Target, the sporulation inhibitor of replication protein SirA from Erysipelotrichales: MKYKIVCVKERFVEFVNMYPDFLKQVYQEQDNMYKTKQIELIFSNMVNEKEKLLHKIQSREHYSYYHGIHQLFNPITQEKMTIIMNEYDLQIEEEGNNHHIYDMISSFSKNFYMITK

Starting binder, a nanobody of 124 residues: QVQLQESGGGLVQAGGSLRLSCTTSGFNPFLSITSWFRQAPGEEREFVGAIVLVGFRTDYADSVKGRFTISRDNAKNTFYLQMNSLKTEDTAVYYCAKIGFLTDDLRNRDDLYWGQGTQVTVSS

Predicted structure:
């Protein structure tokens, strides 16, 4: 499953909840400087939450990092997870229909949303 | 100062048309999102449609697609909701909402603003 994680600023949470496709509309737009400003307007850069997530995943026995890609491997289930940490989102790939990274970062704070294709 | 004011509500027969206006001031015209919501008595506020300034894209709730159209007039700082083929189910208070940077206050302050609402009543 490929998905992105964003953190919506508190003042916009009610708006995002009332407009179900809003996040998809923003992320489907082609990259341009207006999109960049719109992302900065609505989303948190999640600095503290990314740092907490990084500390948690780095402590795992089967963690690796290569050229901006964080990887976790569960040797019992043979499930692989990849994480790319961008300024305003996380790009996640997990095997199957799993969202373990979303569950982990959401345990640190609120207002996180998954964006799937 | 920031202002959002809806107008153009009223009583109309089913099958009729009505155009709502949202007049705004104090917003950066290039970095704002303008949306219409509605609320019937005893119900939660629901999304009607939006113009997302990134790419100038419009988006609508399924219940109004093909009947409602959002447009804008930048010279008047006004956004419109054209409502055609109205149904009794469209009866509600309609709200304009805006997310964006303020032209003077931004210094990049971001916020969500709501109008006071305008009543639309569709009779059978």
């Amino acid at each position: 499953m490929k998905y992105k994680i964003v953190c919506v600023k508190e003042r916009f949470v009610e708006f995002v909840n009332m407009y179900p496709d809003f996040l998809k509309q923003v992320y489907q737009e082609q990259d341009n400087m207006y999109k960049t400003k719109q992302i900065e307007l609505i989303f948190s850069n999640m600095v503290n939450e990314k740092e907490k997530l990084l500390h948690k995943i780095q402590s795992r026995e089967h963690y690796s990092y290569y050229h901006g890609i964080h990887q976790l491997f569960n040797p019992i289930t043979q499930e692989k997870m990849t994480i790319i940490m961008n300024e305003y989102d996380l790009q996640i790939e997990e095997e199957g229909n799993n969202h373990h990274i979303y569950d982990m970062i959401s345990s640190f704070s609120k207002n996180f949303y998954m964006i799937t294709k | 100062q920031v202002q959002l004011q809806e107008s153009g509500g009223g009583l109309v027969q089913a099958g009729g048309s009505l155009r709502l206006s949202c007049t705004t001031s104090g917003f950066n015209p290039f970095l704002s999102i303008t949306s219409w919501f509605r609320q019937a008595p005893g119900e939660e506020r629901e999304f009607v449609g939006a113009i997302v300034l990134v790419g100038f894209r419009t988006d609508y709730a399924d219940s109004v697609k093909g009947r409602f159209t959002i447009s804008r007039d930048n010279a008047k700082n006004t956004f419109y909701l054209q409502m055609n083929s109205l149904k009794t189910e469209d009866t509600a208070v309609y709200y304009c909402a805006k997310i964006g940077f303020l032209t003077d206050d931004l210094r990049n302050r971001d916020d969500l603003y709501w109008g006071q609402g305008t009543q639309v009543t569709v009779s059978s």

The site on SirA is mostly helical. It offers a hydrophobic surface made of Phe12, Phe15, Met18, Tyr19, Phe22, Tyr34 and Leu41, along with polar and charged residues such as Lys9, Arg11, Gln25, Lys37 and Gln38. The nanobody meets it with all three CDR loops and part of its framework. Numbering is sequential along each chain and follows no antibody scheme. All structures and effects on binding described here are computed, not measured.

Each candidate is made from and compared with the parent sequence, meaning the best design up to that point.

## Candidate 1: positions 53 and 101

The substitutions are Leu53 to Asn in CDR2 and Phe101 to Tyr in CDR3. Leu53 only grazes target Gln38, while Phe101 rests against target Lys37 and Leu41. This form of the binder is predicted to grip the target more tightly, and it becomes the parent sequence.

Asn53 hydrogen-bonds to target Gln38 and lies against Glu29. Tyr101 keeps the ring's packing and adds hydrogen bonds to the backbone of target Lys37 and Leu41. These polar contacts plausibly outweigh a lost hydrogen bond between binder Arg57 and target Gln25, though neither substitution can be credited alone.

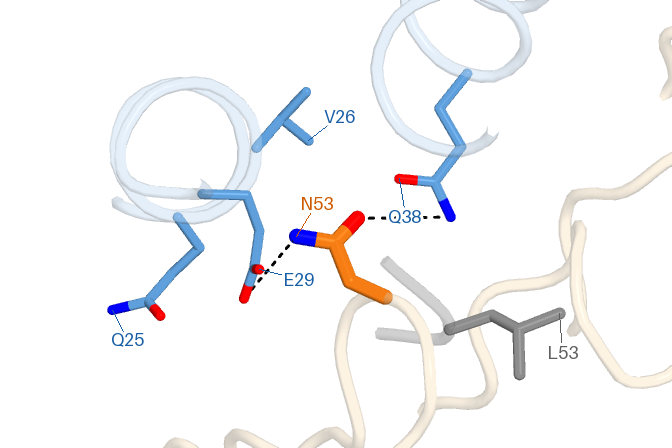
Leu53 to Asn, with the old side chain in gray, the new one in orange, and target Gln25, Val26, Glu29 and Gln38 in blue. Here and below, any dashes link polar atoms that lie close in one sampled model; the text follows the consensus of the predictions, so the two can differ.

## Candidate 2: position 30

Phe30 to Met replaces a CDR1 ring that leans on target Tyr34. With methionine present, the binder's hold is expected to stay about the same, and the parent sequence is kept.

Met30 meets the same tyrosine, suggesting that a flexible hydrophobic chain can stand in for the ring.

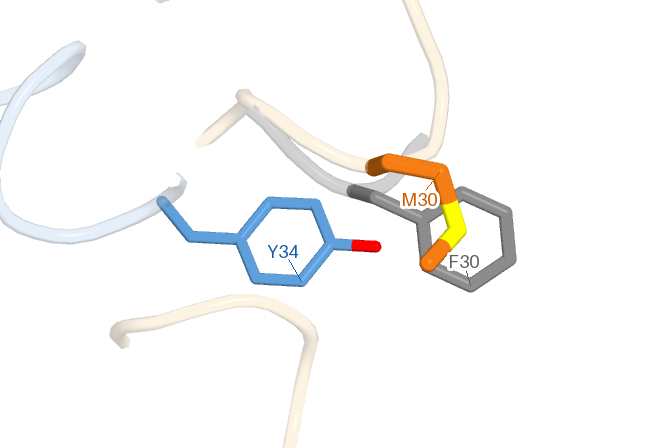
Phe30 to Met beside target Tyr34.

## Candidate 3: position 110

Asp110 to Gln alters a CDR3 residue that forms salt bridges with target Lys9 and Arg11, makes a backbone hydrogen bond to Arg11 and touches Leu41. Edited this way, the binder is predicted to bind less strongly.

Gln110 preserves the backbone bond and the packing but loses the salt bridges. It probably takes up room beside two positive residues without offering a compensating charge.

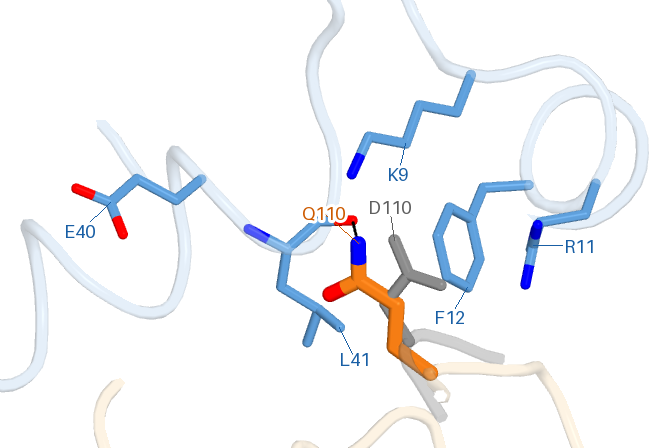
Asp110 to Gln among target Lys9, Arg11, Phe12, Glu40 and Leu41.

## Candidate 4: position 112

Leu112 to His changes a CDR3 side chain that nestles against target Phe12 and Phe15. The computed verdict is a loss.

His112 finds no lasting contact, and the nanobody docks differently. The more polar imidazole seems a poor replacement for leucine against these two nonpolar rings.

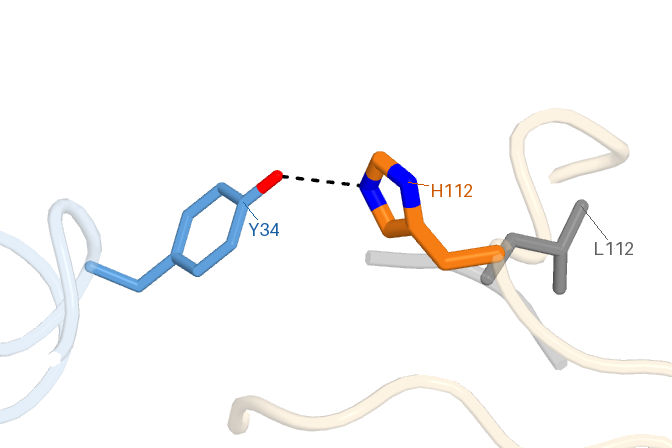
Leu112 to His with target Tyr34, the parent binder overlaid on the candidate's pose.

## Candidate 5: positions 33 and 101

Ile33 to Arg in CDR1 is paired with Tyr101 to Phe. Ile33 sits against target Phe22 and Gln38, and Tyr101 both packs against and hydrogen-bonds to target Lys37 and Leu41. For predicted binding, the pair is severely detrimental.

No reliable docking emerges, so new contacts cannot be read. A long, charged arginine beside target Phe22 is a plausible cause, but the tyrosine hydroxyl disappears at the same time.

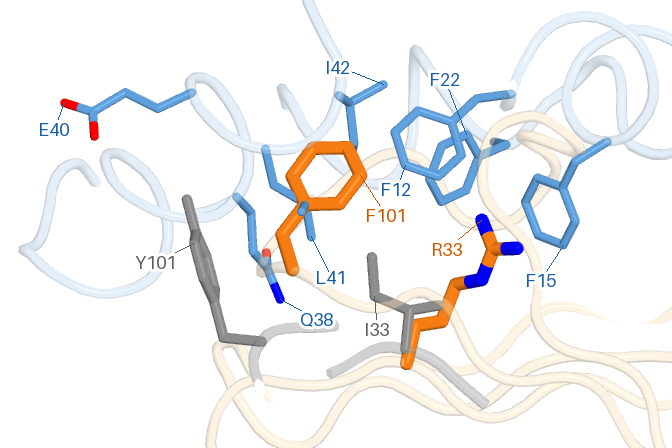
Ile33 to Arg and Tyr101 to Phe, overlaid on the parent pose, with target Phe12, Phe15, Phe22, Gln38 and Leu41.

## Candidate 6: position 112

Leu112 to Asp puts a short acid where leucine meets target Phe12 and Phe15. Per the model, this greatly impairs recognition of the target.

The binder cannot be placed with confidence. Burying a carboxylate against phenyl rings is costly, and together with the histidine result this points to a need for a hydrophobic side chain.

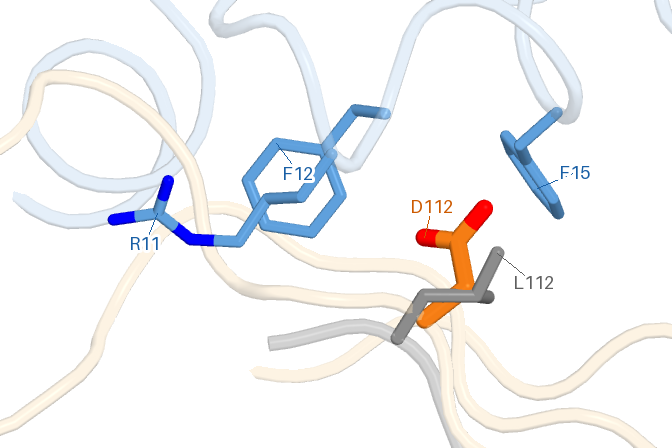
Leu112 to Asp, overlaid on the parent pose, with target Arg11, Phe12 and Phe15.

## Candidate 7: position 110

Asp110 to Leu exchanges the acid that pairs with target Lys9 and Arg11 for a nonpolar group of similar shape. The leucine form is predicted to grip the target far less tightly.

Its position on SirA is uncertain. Like glutamine, leucine brings bulk without negative charge, and its side chain cannot hydrogen-bond either, which may explain the larger loss.

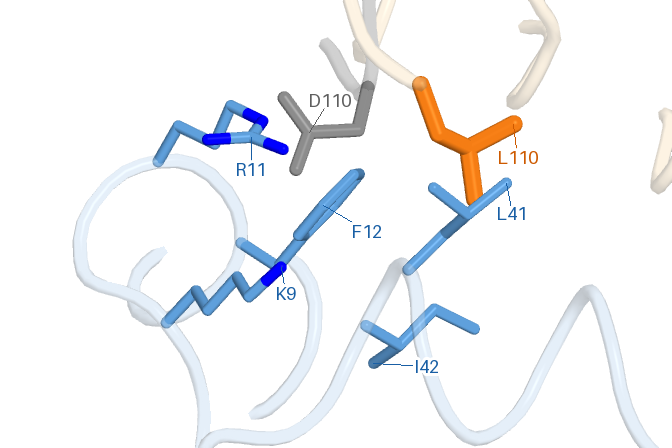
Asp110 to Leu near target Lys9, Arg11, Phe12, Leu41 and Ile42.

## Candidate 8: positions 31, 33 and 35

CDR1 receives Leu31 to Met, Ile33 to Asn and Ser35 to Trp. Leu31 contacts target Tyr34 and Lys37, Ile33 contacts target Phe22 and Gln38, and Ser35 contacts target Phe15. With all three substitutions present, the binder's hold is expected to loosen.

Trp35 reaches target Phe15, Tyr19 and Phe22, but Met31 loses steady contact and Asn33 only brushes target Glu29 and Gln38. The binder shifts, separating its Val54, Asp59 and Ile99 from target Tyr34, Gln25 and Leu41, respectively. The large indole may gain local packing at the expense of the wider fit, although its effect is not isolated.

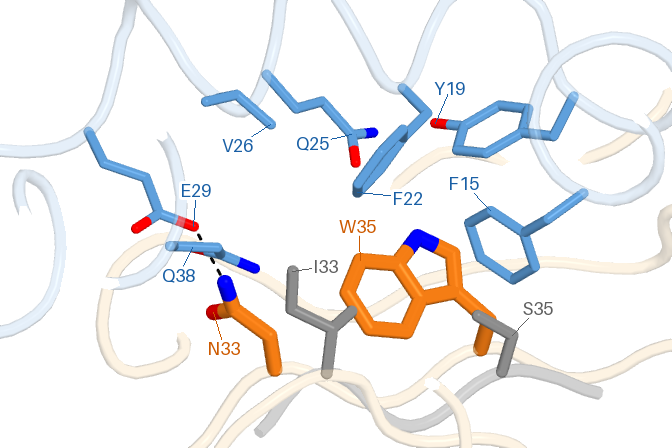
Ser35 to Trp and Ile33 to Asn with target Phe15, Tyr19, Phe22, Glu29 and Gln38.

## Candidate 9: positions 99 and 101

Ile99 to Leu and Tyr101 to Asn both fall in CDR3. Ile99 touches target Phe12, Phe15 and Leu41, while Tyr101 engages target Lys37 and Leu41. So edited, the binder is modelled as binding less strongly.

Leu99 stays on both phenylalanines and trades target Leu41 for Phe22 and Ile42, whereas Asn101 makes no stable contact. Losing the ring at 101 is the likelier cause, but a contribution from Leu99 cannot be excluded.

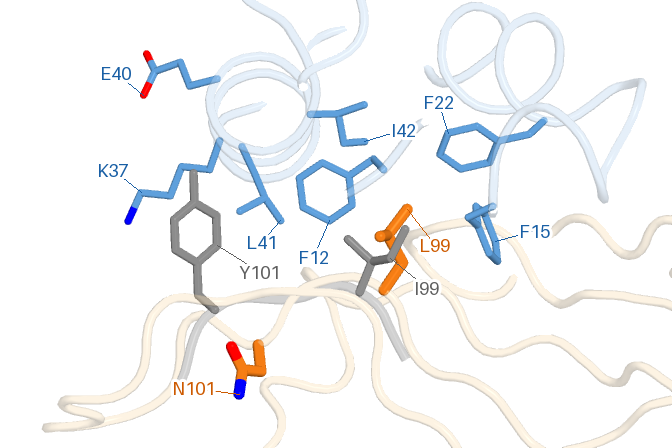
Ile99 to Leu and Tyr101 to Asn with target Phe12, Phe15, Phe22, Lys37, Leu41 and Ile42.

## Candidate 10: positions 35, 57 and 97

Ser35 to Asn, Arg57 to Asp and Ala97 to Gly change one residue in each CDR. Ser35 touches target Phe15, Arg57 hydrogen-bonds to target Gln28 and forms a salt bridge with Glu29, and Ala97 has no regular partner. The computed verdict is a heavy loss.

There is no dependable structure to inspect. Reversing the charge at 57 could turn attraction to target Glu29 into repulsion, and the other two substitutions may add to the damage.

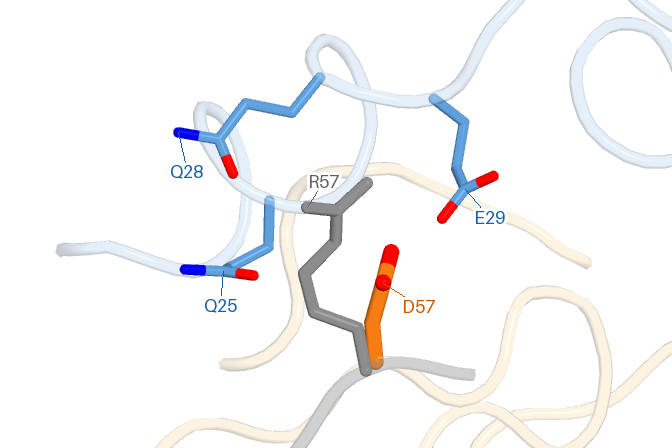
Arg57 to Asp, overlaid on the parent pose, with target Gln25, Gln28 and Glu29.

## Candidate 11: position 110

Asp110 to Gly removes the side chain that bridges to target Lys9 and Arg11 and rests on Leu41. For predicted binding, the substitution is beneficial, and it joins Asn53 and Tyr101 in the parent sequence.

Gly110 merely skims target Arg11 and Leu41, so the contacts do not explain the gain, and the salt bridges are evidently dispensable. One reading fits all the variants here: a side chain at 110 crowds or strains the loop, aspartate partly repays that cost through its charge, glutamine and leucine do not, and glycine avoids it.

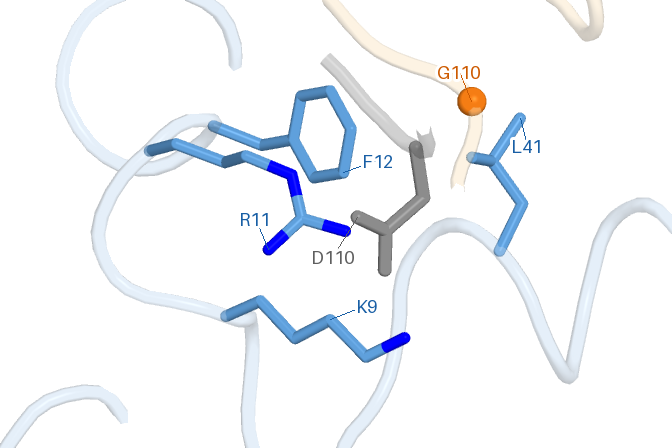
Asp110 to Gly with target Lys9, Arg11, Phe12 and Leu41.

## Candidate 12: position 97

Ala97 to Trp enlarges a residue at the base of CDR3 that now lightly touches target Phe15. Per the model, it impairs recognition of the target.

Trp97 presses against target Glu14, Phe15 and Met18, and binder Arg45 gains a salt bridge with Glu14. However, binder Ser35 loses its packing with target Phe15, as does binder Asp59 with target Gln25. The added bulk may disturb an already close fit.

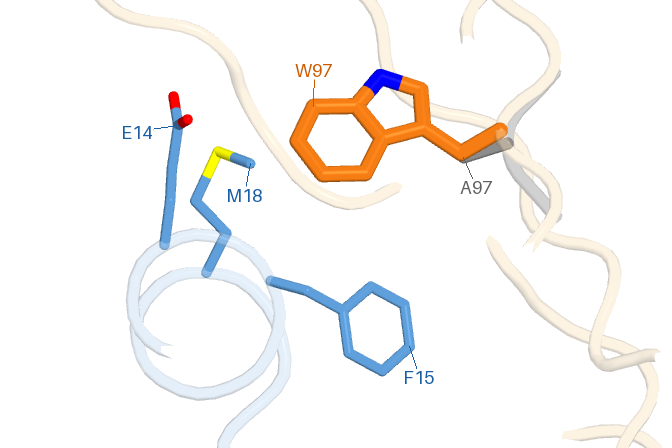
Ala97 to Trp with target Glu14, Phe15 and Met18.

## Candidate 13: positions 101, 110 and 111

CDR3 takes Tyr101 to Phe, Gly110 to Asp and Asp111 to Tyr. Tyr101 lies on target Lys37 and Leu41 and hydrogen-bonds to the Lys37 backbone. Gly110 and Asp111 both graze target Arg11 and Leu41, and Asp111 also brushes Phe12. This form is predicted to grip the target much less tightly.

No trustworthy pose results. Phe101 and Asp110 both occur in the starting binder, which does dock, so suspicion falls on the bulky, uncharged Tyr111. Giving up Gly110 probably costs something too.

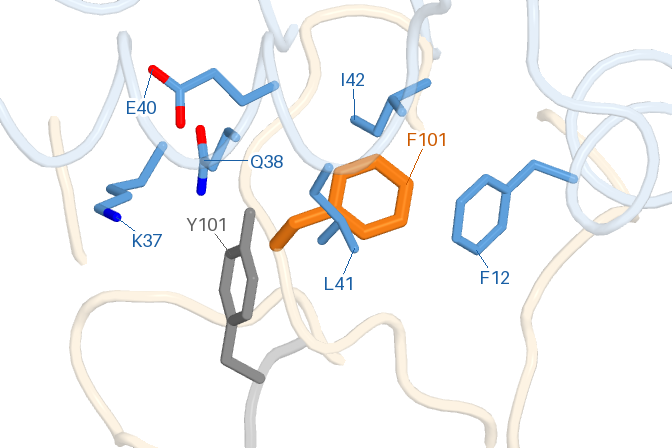
Tyr101 to Phe, overlaid on the parent pose, with target Phe12, Lys37, Gln38 and Leu41.

## Candidate 14: positions 30 and 33

Phe30 to Tyr and Ile33 to Thr each introduce a hydroxyl into CDR1, where Phe30 meets target Tyr34 and Ile33 meets target Phe22 and Gln38. With both present, the binder's hold is expected to loosen sharply.

The docking is too uncertain to interpret. Every candidate with a more polar residue at 33 fares worse, suggesting that target Phe22 needs a nonpolar partner, though none changes that position alone.

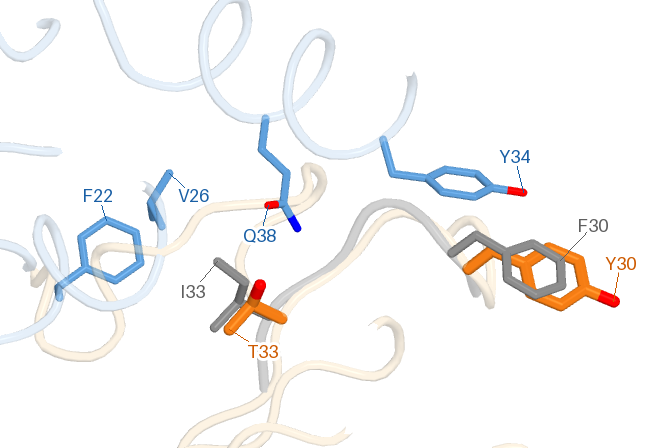
Phe30 to Tyr and Ile33 to Thr, overlaid on the parent pose, with target Phe22, Val26, Tyr34 and Gln38.

## Candidate 15: positions 52, 55 and 101

Val52 to Phe and Gly55 to Asp in CDR2 accompany Tyr101 to Phe. Val52 touches target Gln25, Gly55 has no consistent contact, and Tyr101 packs against target Lys37 and Leu41 while bonding to the Lys37 backbone. With these substitutions, the binder is predicted to bind more strongly, and all three are carried forward.

Phe52 spans target Tyr19, Phe22 and Gln25. Phe101 retains its packing without the hydrogen bond, and Asp55 sits near the like charge of target Glu29. Binder Arg57 and Ile99 lose packing with target Gln28 and Leu41, respectively. The new aromatic contacts at 52 are the most plausible source of the gain, but the three effects are not separated.

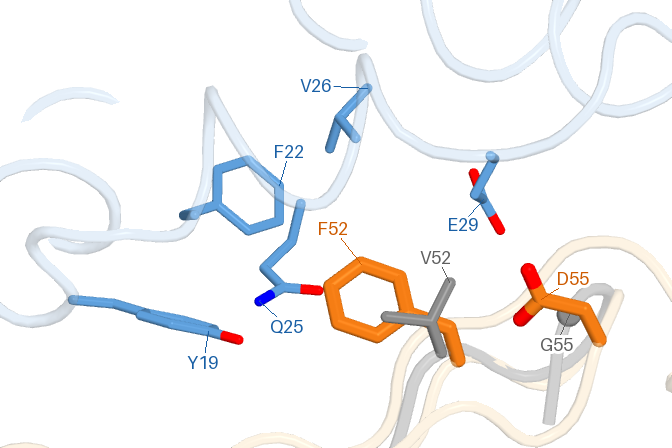
Val52 to Phe and Gly55 to Asp with target Tyr19, Phe22, Gln25, Val26 and Glu29.

## The design and the site

Candidate 15 is the best design overall: QVQLQESGGGLVQAGGSLRLSCTTSGFNPFLSITSWFRQAPGEEREFVGAIFNVDFRTDYADSVKGRFTISRDNAKNTFYLQMNSLKTEDTAVYYCAKIGFLTDDLRNRGDLYWGQGTQVTVSS

It differs from the start by Val52 to Phe, Leu53 to Asn, Gly55 to Asp and Asp110 to Gly. Its predicted binding is far better than the starting binder's, with moderate confidence in the modelled interface.

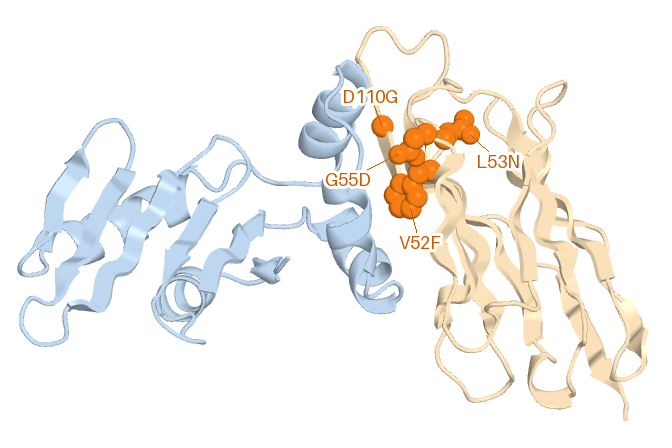
The final complex, with SirA in pale blue, the nanobody in pale orange and side chains that differ from the start as orange spheres.

The predictions favor a binder that covers SirA's aromatic surface with well-fitted hydrophobic side chains. Binder Ile99 and Leu112 cover target Phe12 and Phe15, binder Ile33 and Phe52 meet target Phe22, and framework Phe37, Phe47 and Trp114 lie over target Phe15, Met18 and Tyr19. Binder position 30 accepts Phe or Met against target Tyr34, and position 101 appears to want a ring, Phe or Tyr, against target Lys37 and Leu41.

Among polar contacts, the favored design pairs binder Arg57 with target Gln25, binder Asp59 with target Tyr19, and binder Asp111 with target Arg11. Glycine is preferred at 110, followed by aspartate. Single substitutions argue against polar or charged residues at 112, Gln or Leu at 110, and Trp at 97. Combined substitutions argue, less firmly, against polar residues at 33, larger ones at 35, an acid at 57, Asn at 101 and Tyr at 111.